The target is a bacterial AMP-activated protein kinase glycogen-binding domain-containing protein.

Target sequence: MWFRMLVVAVVAFFVGKFYGQKEIEEELYEEKSCVPKKSVVFEHQDKNAKKVVLTGDFNNWDINSDQLFDLGDGNWSITMFLEPGRYEYKFVVDDTEWIADPLAKEFVDDGYGGKRSVVVVQ

Starting minibinder sequence: SEEIIIFLEIAKIIFENSEANPEVLRELMEFIDAIVEDKKERRYLKRLVQYVYLKVKAKRRRQQ

Co-folded model of the target and the binder:
Amino acid sequence: MWFRMLVVAVVAFFVGKFYGQKEIEEELYEEKSCVPKKSVVFEHQDKNAKKVVLTGDFNNWDINSDQLFDLGDGNWSITMFLEPGRYEYKFVVDDTEWIADPLAKEFVDDGYGGKRSVVVVQ
Amino acid sequence: SEEIIIFLEIAKIIFENSEANPEVLRELMEFIDAIVEDKKERRYLKRLVQYVYLKVKAKRRRQQ
């Protein structure tokens, strides 16, 4: 039942956005765009991994909520929507291996002999 | 179910027509948050939608 209502509502929303009253939709869109979140892509290359999880400041170091998607050929990705700020994070591979993101531009000590990756969202 | 499949096909078209614009993904995610009350169903649907988005984005990179 609710899927039908969701489908109809989504179609009407995006149809109205692309084919309806553009000036009104642009005003509503601008108010929504004042929300401070930015899209941030996290990528990981690992052909042997069976599970890759993103954990860090933005999800309170939860290991269950932000699993990367396996896009094939060892390409793992997730898009997060984050407010501007500085976030420390790691990947958890196969529930056991906590590693820094090697593609990060900044790292800090994790206090246990390893490193955390840092992303700054502007 | 057939309704979920139809929804995902519509999402795919929307992402393709927006050239995989991440703001469109954010808007759809927020819309799902507003409409779907059950936390587990909300999370499930949002993950399916993001998977579709990422596949569309990856396909566009290969073609460009």
């Amino acid at each position: 039942m609710w899927f039908r209502m969701l489908v109809v509502a989504v179609v009407a929303f995006f149809v109205g956005k692309f084919y309806g009253q553009k000036e009104i939709e642009e005003e509503l869109y601008e108010e929504k765009s004042c929300v401070p979140k930015k899209s941030v892509v996290f990528e990981h290359q690992d052909k042997n991994a069976k599970k890759v999880v993103l954990t860090g400041d933005f999800n309170n170091w939860d290991i269950n909520s932000d699993q990367l998607f396996d896009l094939g050929d060892g390409n793992w990705s997730i898009t997060m929507f984050l407010e501007p700020g500085r976030y420390e994070y790691k990947f958890v591979v196969d529930d056991t291996e906590w590693i820094a993101d090697p593609l990060a531009k900044e790292f800090v000590d994790d206090g246990y002999g390893g490193k955390r990756s840092v992303v700054v969202v502007q | 179910s057939e309704e979920i499949i139809i929804f995902l096909e519509i999402a795919k078209i929307i992402f393709e027509n927006s050239e995989a614009n991440p703001e469109v993904l954010r808007e759809l995610m927020e819309f799902i948050d507003a409409i779907v009350e059950d936390k587990k169903e909300r999370r499930y649907l949002k993950r399916l939608v993001q998977y579709v988005y990422l596949k569309v984005k990856a396909k566009r990179r290969r073609q460009q």

All structures and changes in binding described here are computational predictions, not experimental observations.

The first variant carries Q50N, in helix 3 of the binder. Q50 rests against target F69 and hydrogen bonds to the backbone of target T79. The variant is expected to be a much weaker binder than the starting design, and it cannot be placed reliably on the target. Asparagine keeps the amide but is one carbon shorter, so it probably cannot reach the same backbone partner.

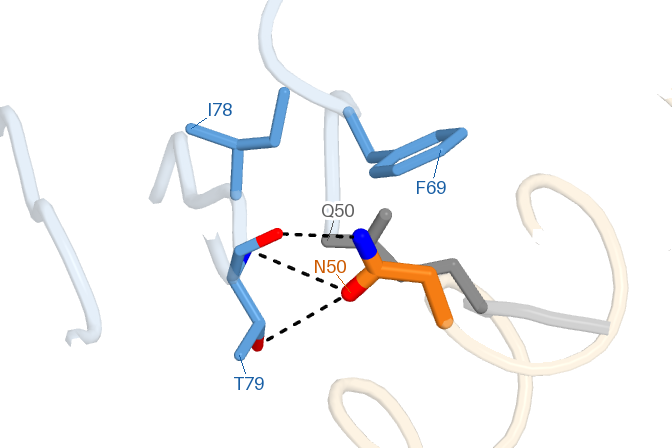
Q50N, with the old side chain in gray, the new one in orange, and target F69, I78 and T79 in blue. These views use one predicted model apiece and draw its polar contacts as dashes; some don't hold up in repeat predictions, and the text doesn't count them.

P22D changes a proline in binder helix 2 that touches target S39. A weaker binder is expected. D22 forms a hydrogen bond to S39, but the binder shifts and its R47 no longer packs against target Q67. The new bond may be worth less than the fit it disturbs.

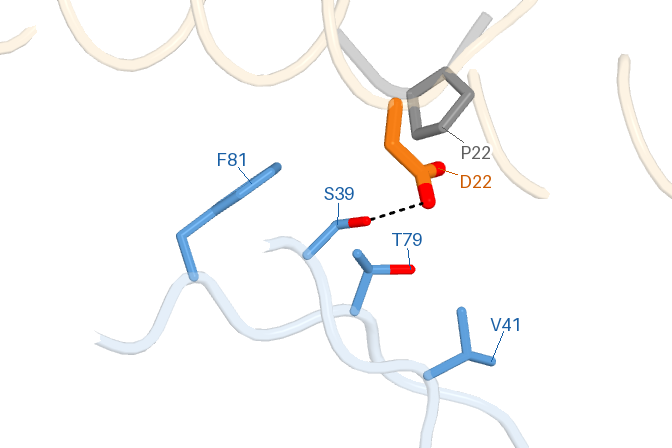
P22D near target S39, V41, T79 and F81, with the old binder laid onto the new pose.

R26I replaces a helix 2 arginine that leans on target F81. This variant is expected to bind much more weakly, and no dependable arrangement of the complex emerges. Isoleucine branches close to the backbone, which may keep it from lying against the ring as the flexible stem of arginine can.

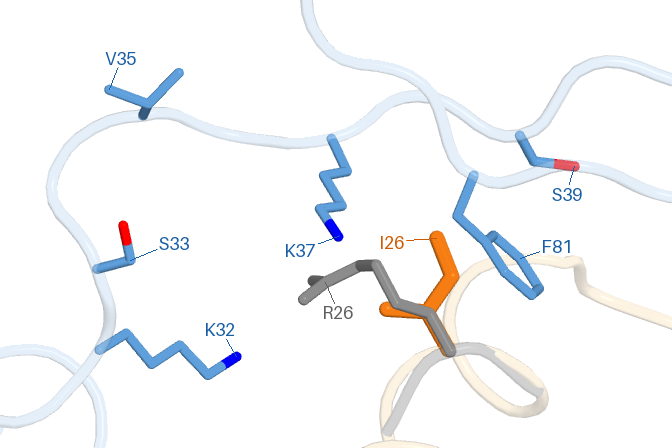
R26I with target K32, K37, S39 and F81 among the surrounding residues.

Next door, binder L25 sits against target T79 and F81, and L25T puts a threonine there. The result is expected to be a far weaker binder, with an uncertain position on the target. A smaller, partly polar side chain probably covers this patch poorly.

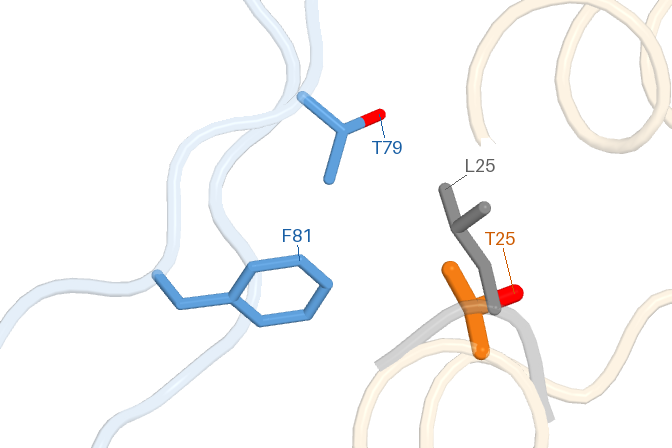
L25T beside target T79 and F81.

R47Q alters a helix 3 arginine that hydrogen bonds to the backbone of target Q67 and lies along Q67 and F69. Much weaker binding is expected, and the model finds no convincing way to dock the variant. Glutamine can donate hydrogen bonds too, so the site may need arginine's reach or charge.

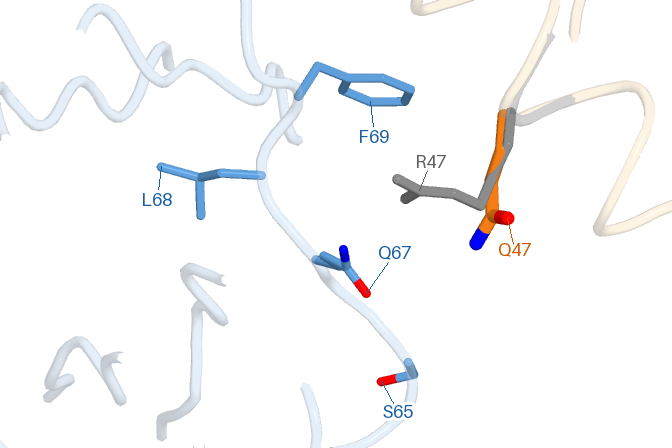
R47Q near target S65, Q67, L68 and F69, with the variant laid onto the earlier design's pose.

One helical turn along, Y51V removes a binder ring that contacts target F69 and L71. The variant is expected to be a much weaker binder. Its placement is too uncertain to read contacts from, but valine is likely too small to span these hydrophobic strand residues.

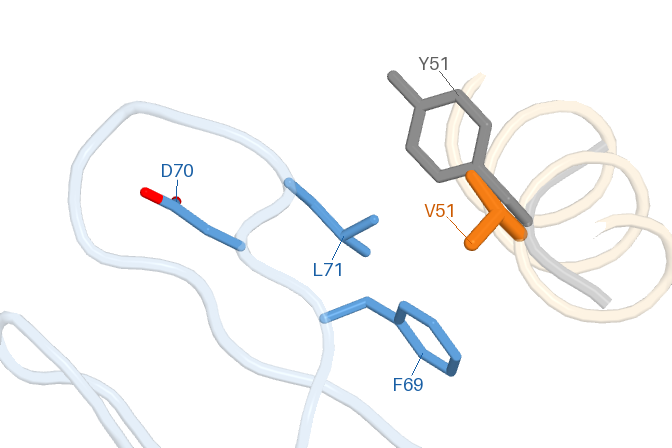
Y51V beside target F69, D70 and L71.

Q50G returns to the binder glutamine that meets target F69 and the T79 backbone. Here the expectation is a far weaker binder, without a well-defined complex. Glycine removes the side chain and also tends to loosen helices. Taken with Q50N, this suggests that the full length of glutamine matters.

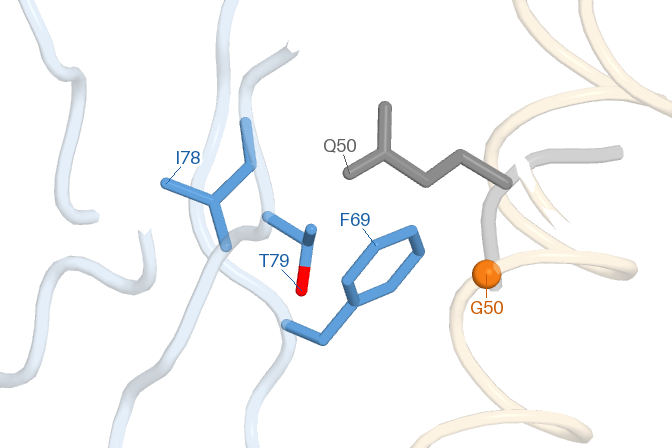
Q50G with target F69, I78 and T79.

E41T changes a residue in binder helix 3 that has no lasting contact with the target. The variant is expected to be a weaker binder. T41 makes no lasting contact either, but the binder moves, and its R43 loses both packing and a backbone hydrogen bond with target S65. The effect seems indirect, and the contacts at position 41 do not explain it.

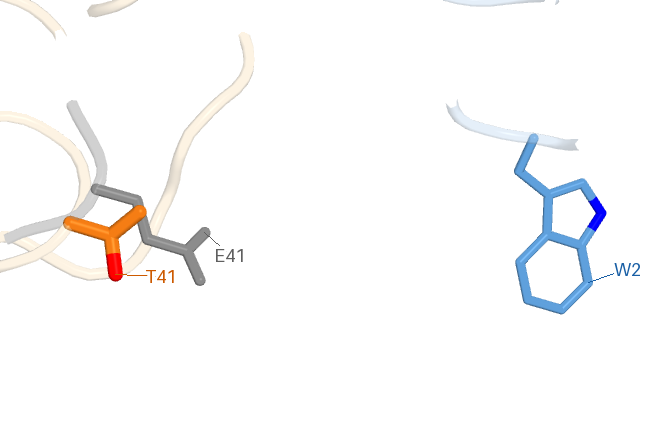
E41T and target W2.

E27D shortens a glutamate in binder helix 2 that only grazes target F13, F14 and K17. This variant is expected to be a stronger binder and replaces the starting design as the best design so far. D27 settles against F13 and forms a salt bridge with K17, while binder R26 gains a hydrogen bond to the backbone of target K37. In this setting, the shorter side chain may hold its charge in a better place for the lysine.

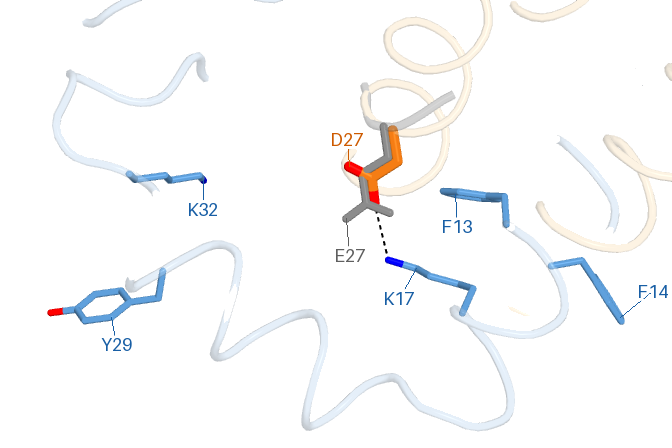
E27D among target F13, F14, K17, Y29 and K32.

With E27D carried forward, P22K puts a lysine in place of the binder proline next to target S39. A much weaker binder is expected, and its location on the target is unresolved. Since both charges fare poorly here, the compact, rigid ring of proline may be what suits the site.

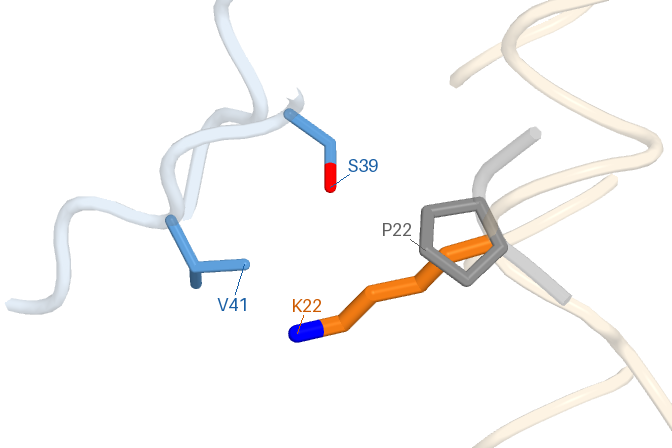
P22K near target S39 and V41.

F31I changes a helix 2 phenylalanine that touches target A9 and V10 in the starting design but has no persistent contact once E27D is present. The variant is expected to be a stronger binder, so F31I joins E27D in the best design so far. I31 nestles against target A9, V10 and F13, and binder I32 now reaches target L6. The gain plausibly comes from helix 2 seating better along the target's hydrophobic helix.

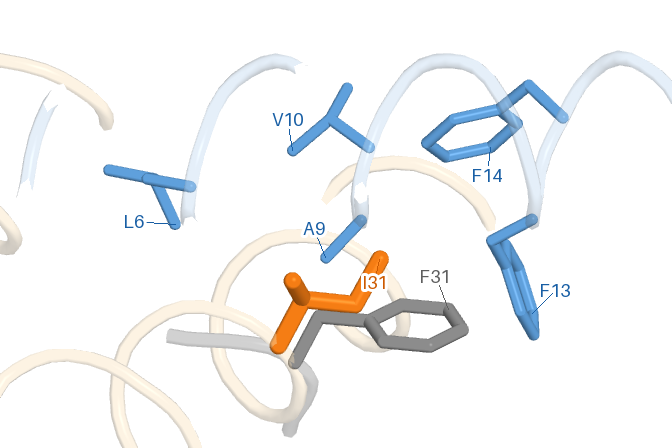
F31I facing target L6, A9, V10, F13 and F14.

R26L replaces the binder arginine that now both contacts target F81 and hydrogen bonds to the K37 backbone. Stronger binding is expected, and the best design so far becomes R26L+E27D+F31I. L26 gives up the hydrogen bond but stays on F81. Binder L28 and M29 gain contacts with target F14 and F81, respectively, while binder I10 leaves target V7 and binder L25 leaves target T79.

Hydrophobic packing around F81 seems to outweigh these losses. The contrast with R26I suggests that side-chain shape matters as well, since leucine branches farther from the backbone and suits a helix better. That comparison is imperfect, because the two mutations are made in different designs.

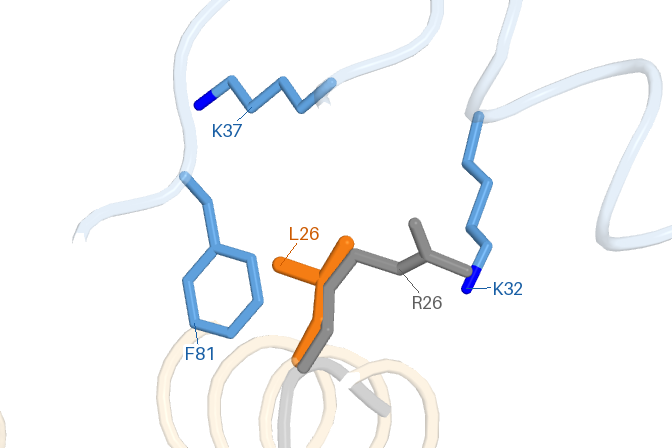
R26L with target K32, K37 and F81.

I31F restores the original phenylalanine where binder I31 touches target A9, V10 and F13. The variant is expected to bind about as well as the best design so far, which keeps I31. F31 contacts the same residues, and binder E3 gains a salt bridge with target R4. In exchange, the salt bridge from binder D27 to target K32 disappears, as does the packing of binder I32 on target L6 and binder I35 on target M5. With L26 present, either side chain apparently serves, so the earlier advantage of isoleucine seems to depend on context.

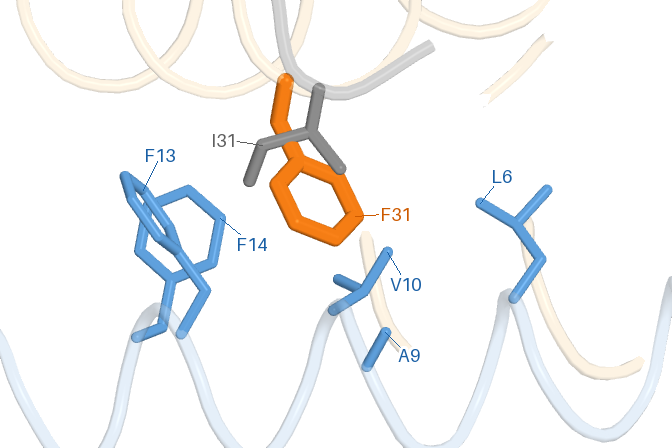
I31F facing target L6, A9, V10, F13 and F14.

R47H puts a histidine where the binder arginine lies along target Q67 and F69 and bonds to the Q67 backbone. This is expected to be a far weaker binder. H47 retains only the F69 contact, binder R43 loses its hydrogen bonds to the backbone of target N64 and S65, and binder D27 parts from target K32. Binder F7 does gain a contact with target F3. Histidine is shorter and mostly neutral, and it probably cannot anchor helix 3 to this target loop.

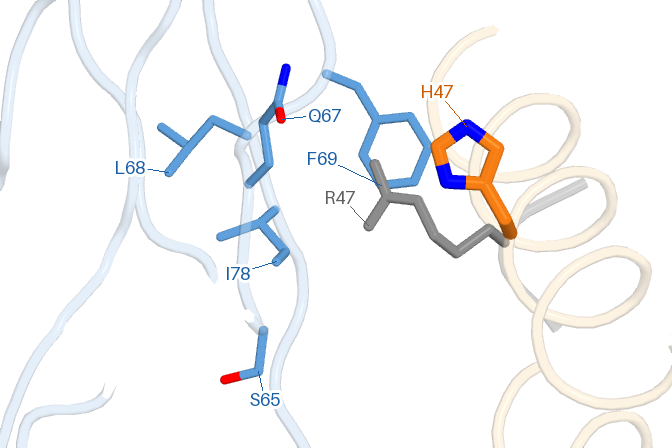
R47H near target S65, Q67, L68, F69 and I78.

L28I swaps in an isomer of the helix 2 leucine that contacts target V10 and F14. Essentially no change in binding is expected, and L28 stays. I28 keeps F14 but loses V10, while binder F7 picks up target V7. One hydrophobic contact may simply offset the other.

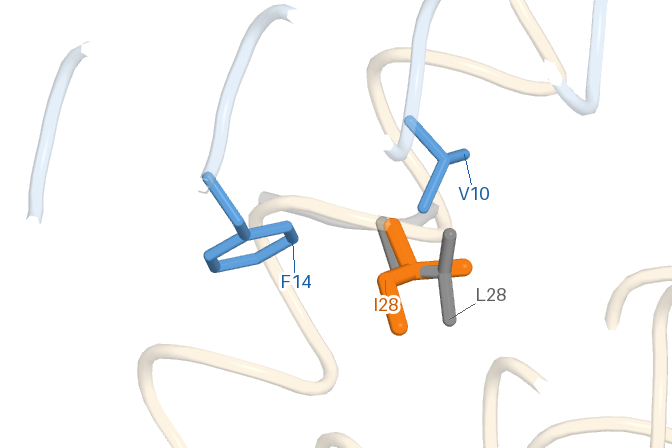
L28I beside target V10 and F14.

D27E brings back glutamate where binder D27 now rests on target F13 and F14 and forms salt bridges with target K17 and K32. The variant is expected to be a comparable binder, and D27 is retained. E27 holds on to F13 and K17 but not F14 or K32, and binder F7 gains target F3. Either acid can evidently reach K17 in this design, so the earlier benefit of aspartate probably depends on its neighbors.

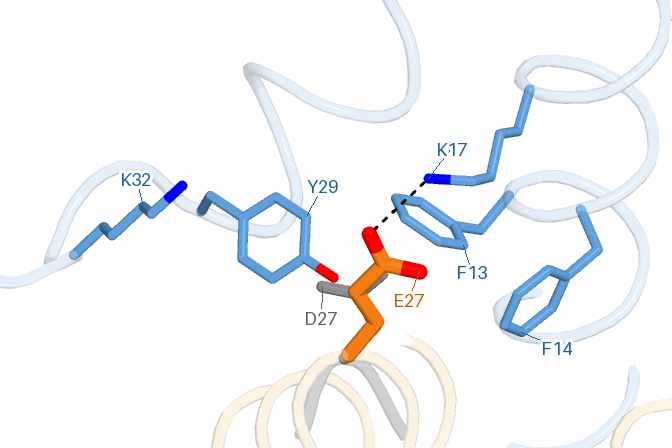
D27E among target F13, F14, K17, Y29 and K32.

K57P changes a lysine in binder helix 3 that only brushes target V41. The expectation is a weaker binder. P57 has no stable target contact, and binder D27, L28 and L54 lose their interactions with target K32, F14 and S77, respectively. Proline lacks the backbone NH that a helix uses for hydrogen bonding, so it may distort helix 3 and unsettle distant contacts.

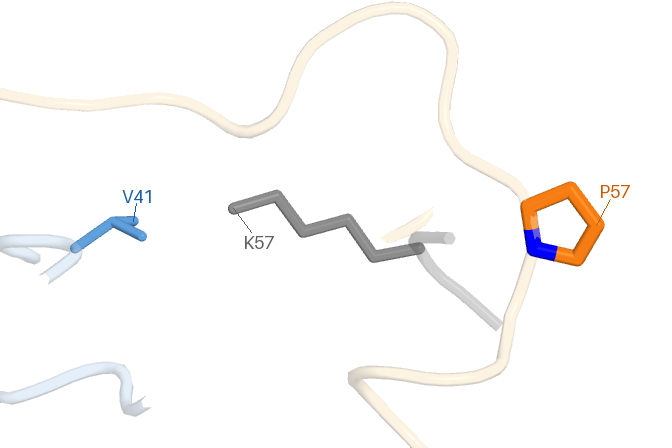
K57P and target V41.

L54M replaces a helix 3 leucine that fits against target F69, L71 and S77. The variant is expected to be a much weaker binder. M54 still touches L71 and S77 but not F69, and binder F7, D27 and L28 lose their hold on target V10, K32 and F14, respectively. Methionine is also hydrophobic, so the branched shape of leucine is likely what fills this site.

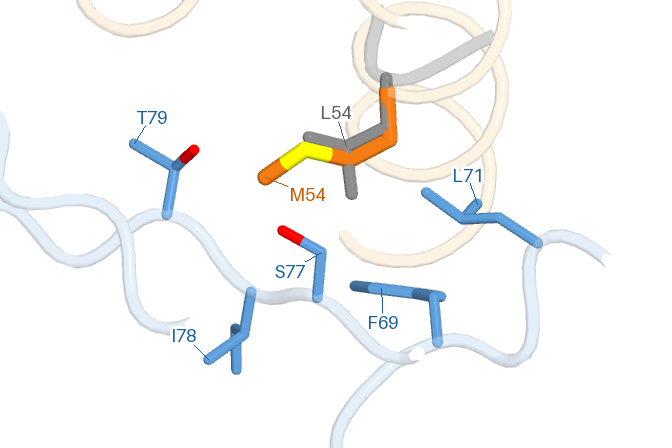
L54M with target F69, L71, S77, I78 and T79.

R47S places a serine at the binder arginine that contacts target Q67 and F69 and donates a hydrogen bond to the Q67 backbone. Far weaker binding is expected. S47 touches only F69, and binder R43 loses its bond to the backbone of target S65. Binder D27 and M29 also separate from target K32 and F81. As with glutamine and histidine, the likely problem is the loss of arginine's long reach and charged tip.

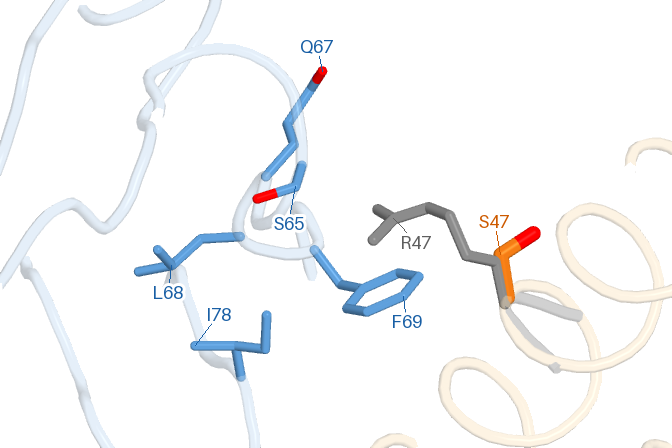
R47S near target S65, Q67, L68, F69 and I78.

The best design overall is R26L+E27D+F31I. It is expected to be a much stronger binder than the starting design, and its interface is predicted with confidence.

Final sequence: SEEIIIFLEIAKIIFENSEANPEVLLDLMEIIDAIVEDKKERRYLKRLVQYVYLKVKAKRRRQQ

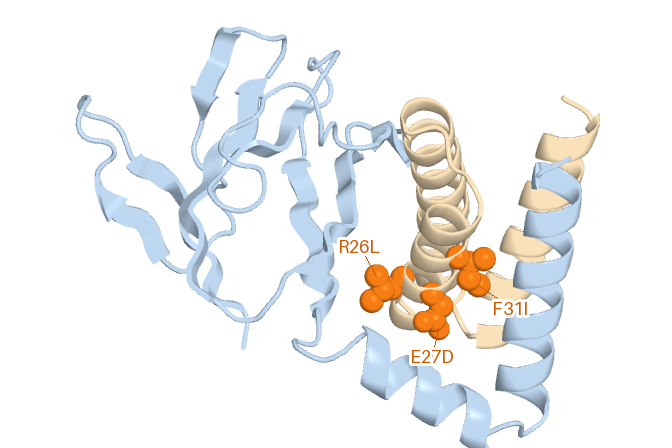
The final complex, with the target in pale blue, the binder in pale orange, and the side chains changed by R26L+E27D+F31I as orange spheres.

The predictions favor a binder that engages both the target's strands and its hydrophobic helix. Around target F69, binder helix 3 does best with arginine at 47 and glutamine at 50 to reach the target backbone, a large aromatic side chain at 51, and leucine at 54, while binder R43 bonds to the nearby loop. Near target S39 and F81, helix 2 does best with proline at 22 and leucines at 25 and 26. Facing the target helix, the predictions are more tolerant: the final design accepts either acid at 27 to pair with target K17, leucine or isoleucine at 28, and isoleucine or phenylalanine at 31.

The predictions disfavor shorter side chains at binder positions 25, 47, 50 and 51, a charge at 22, and methionine at 54, as well as isoleucine at 26, at least in the starting design. Positions with little direct contact also need care, since threonine at 41 and proline at 57 are each expected to weaken binding.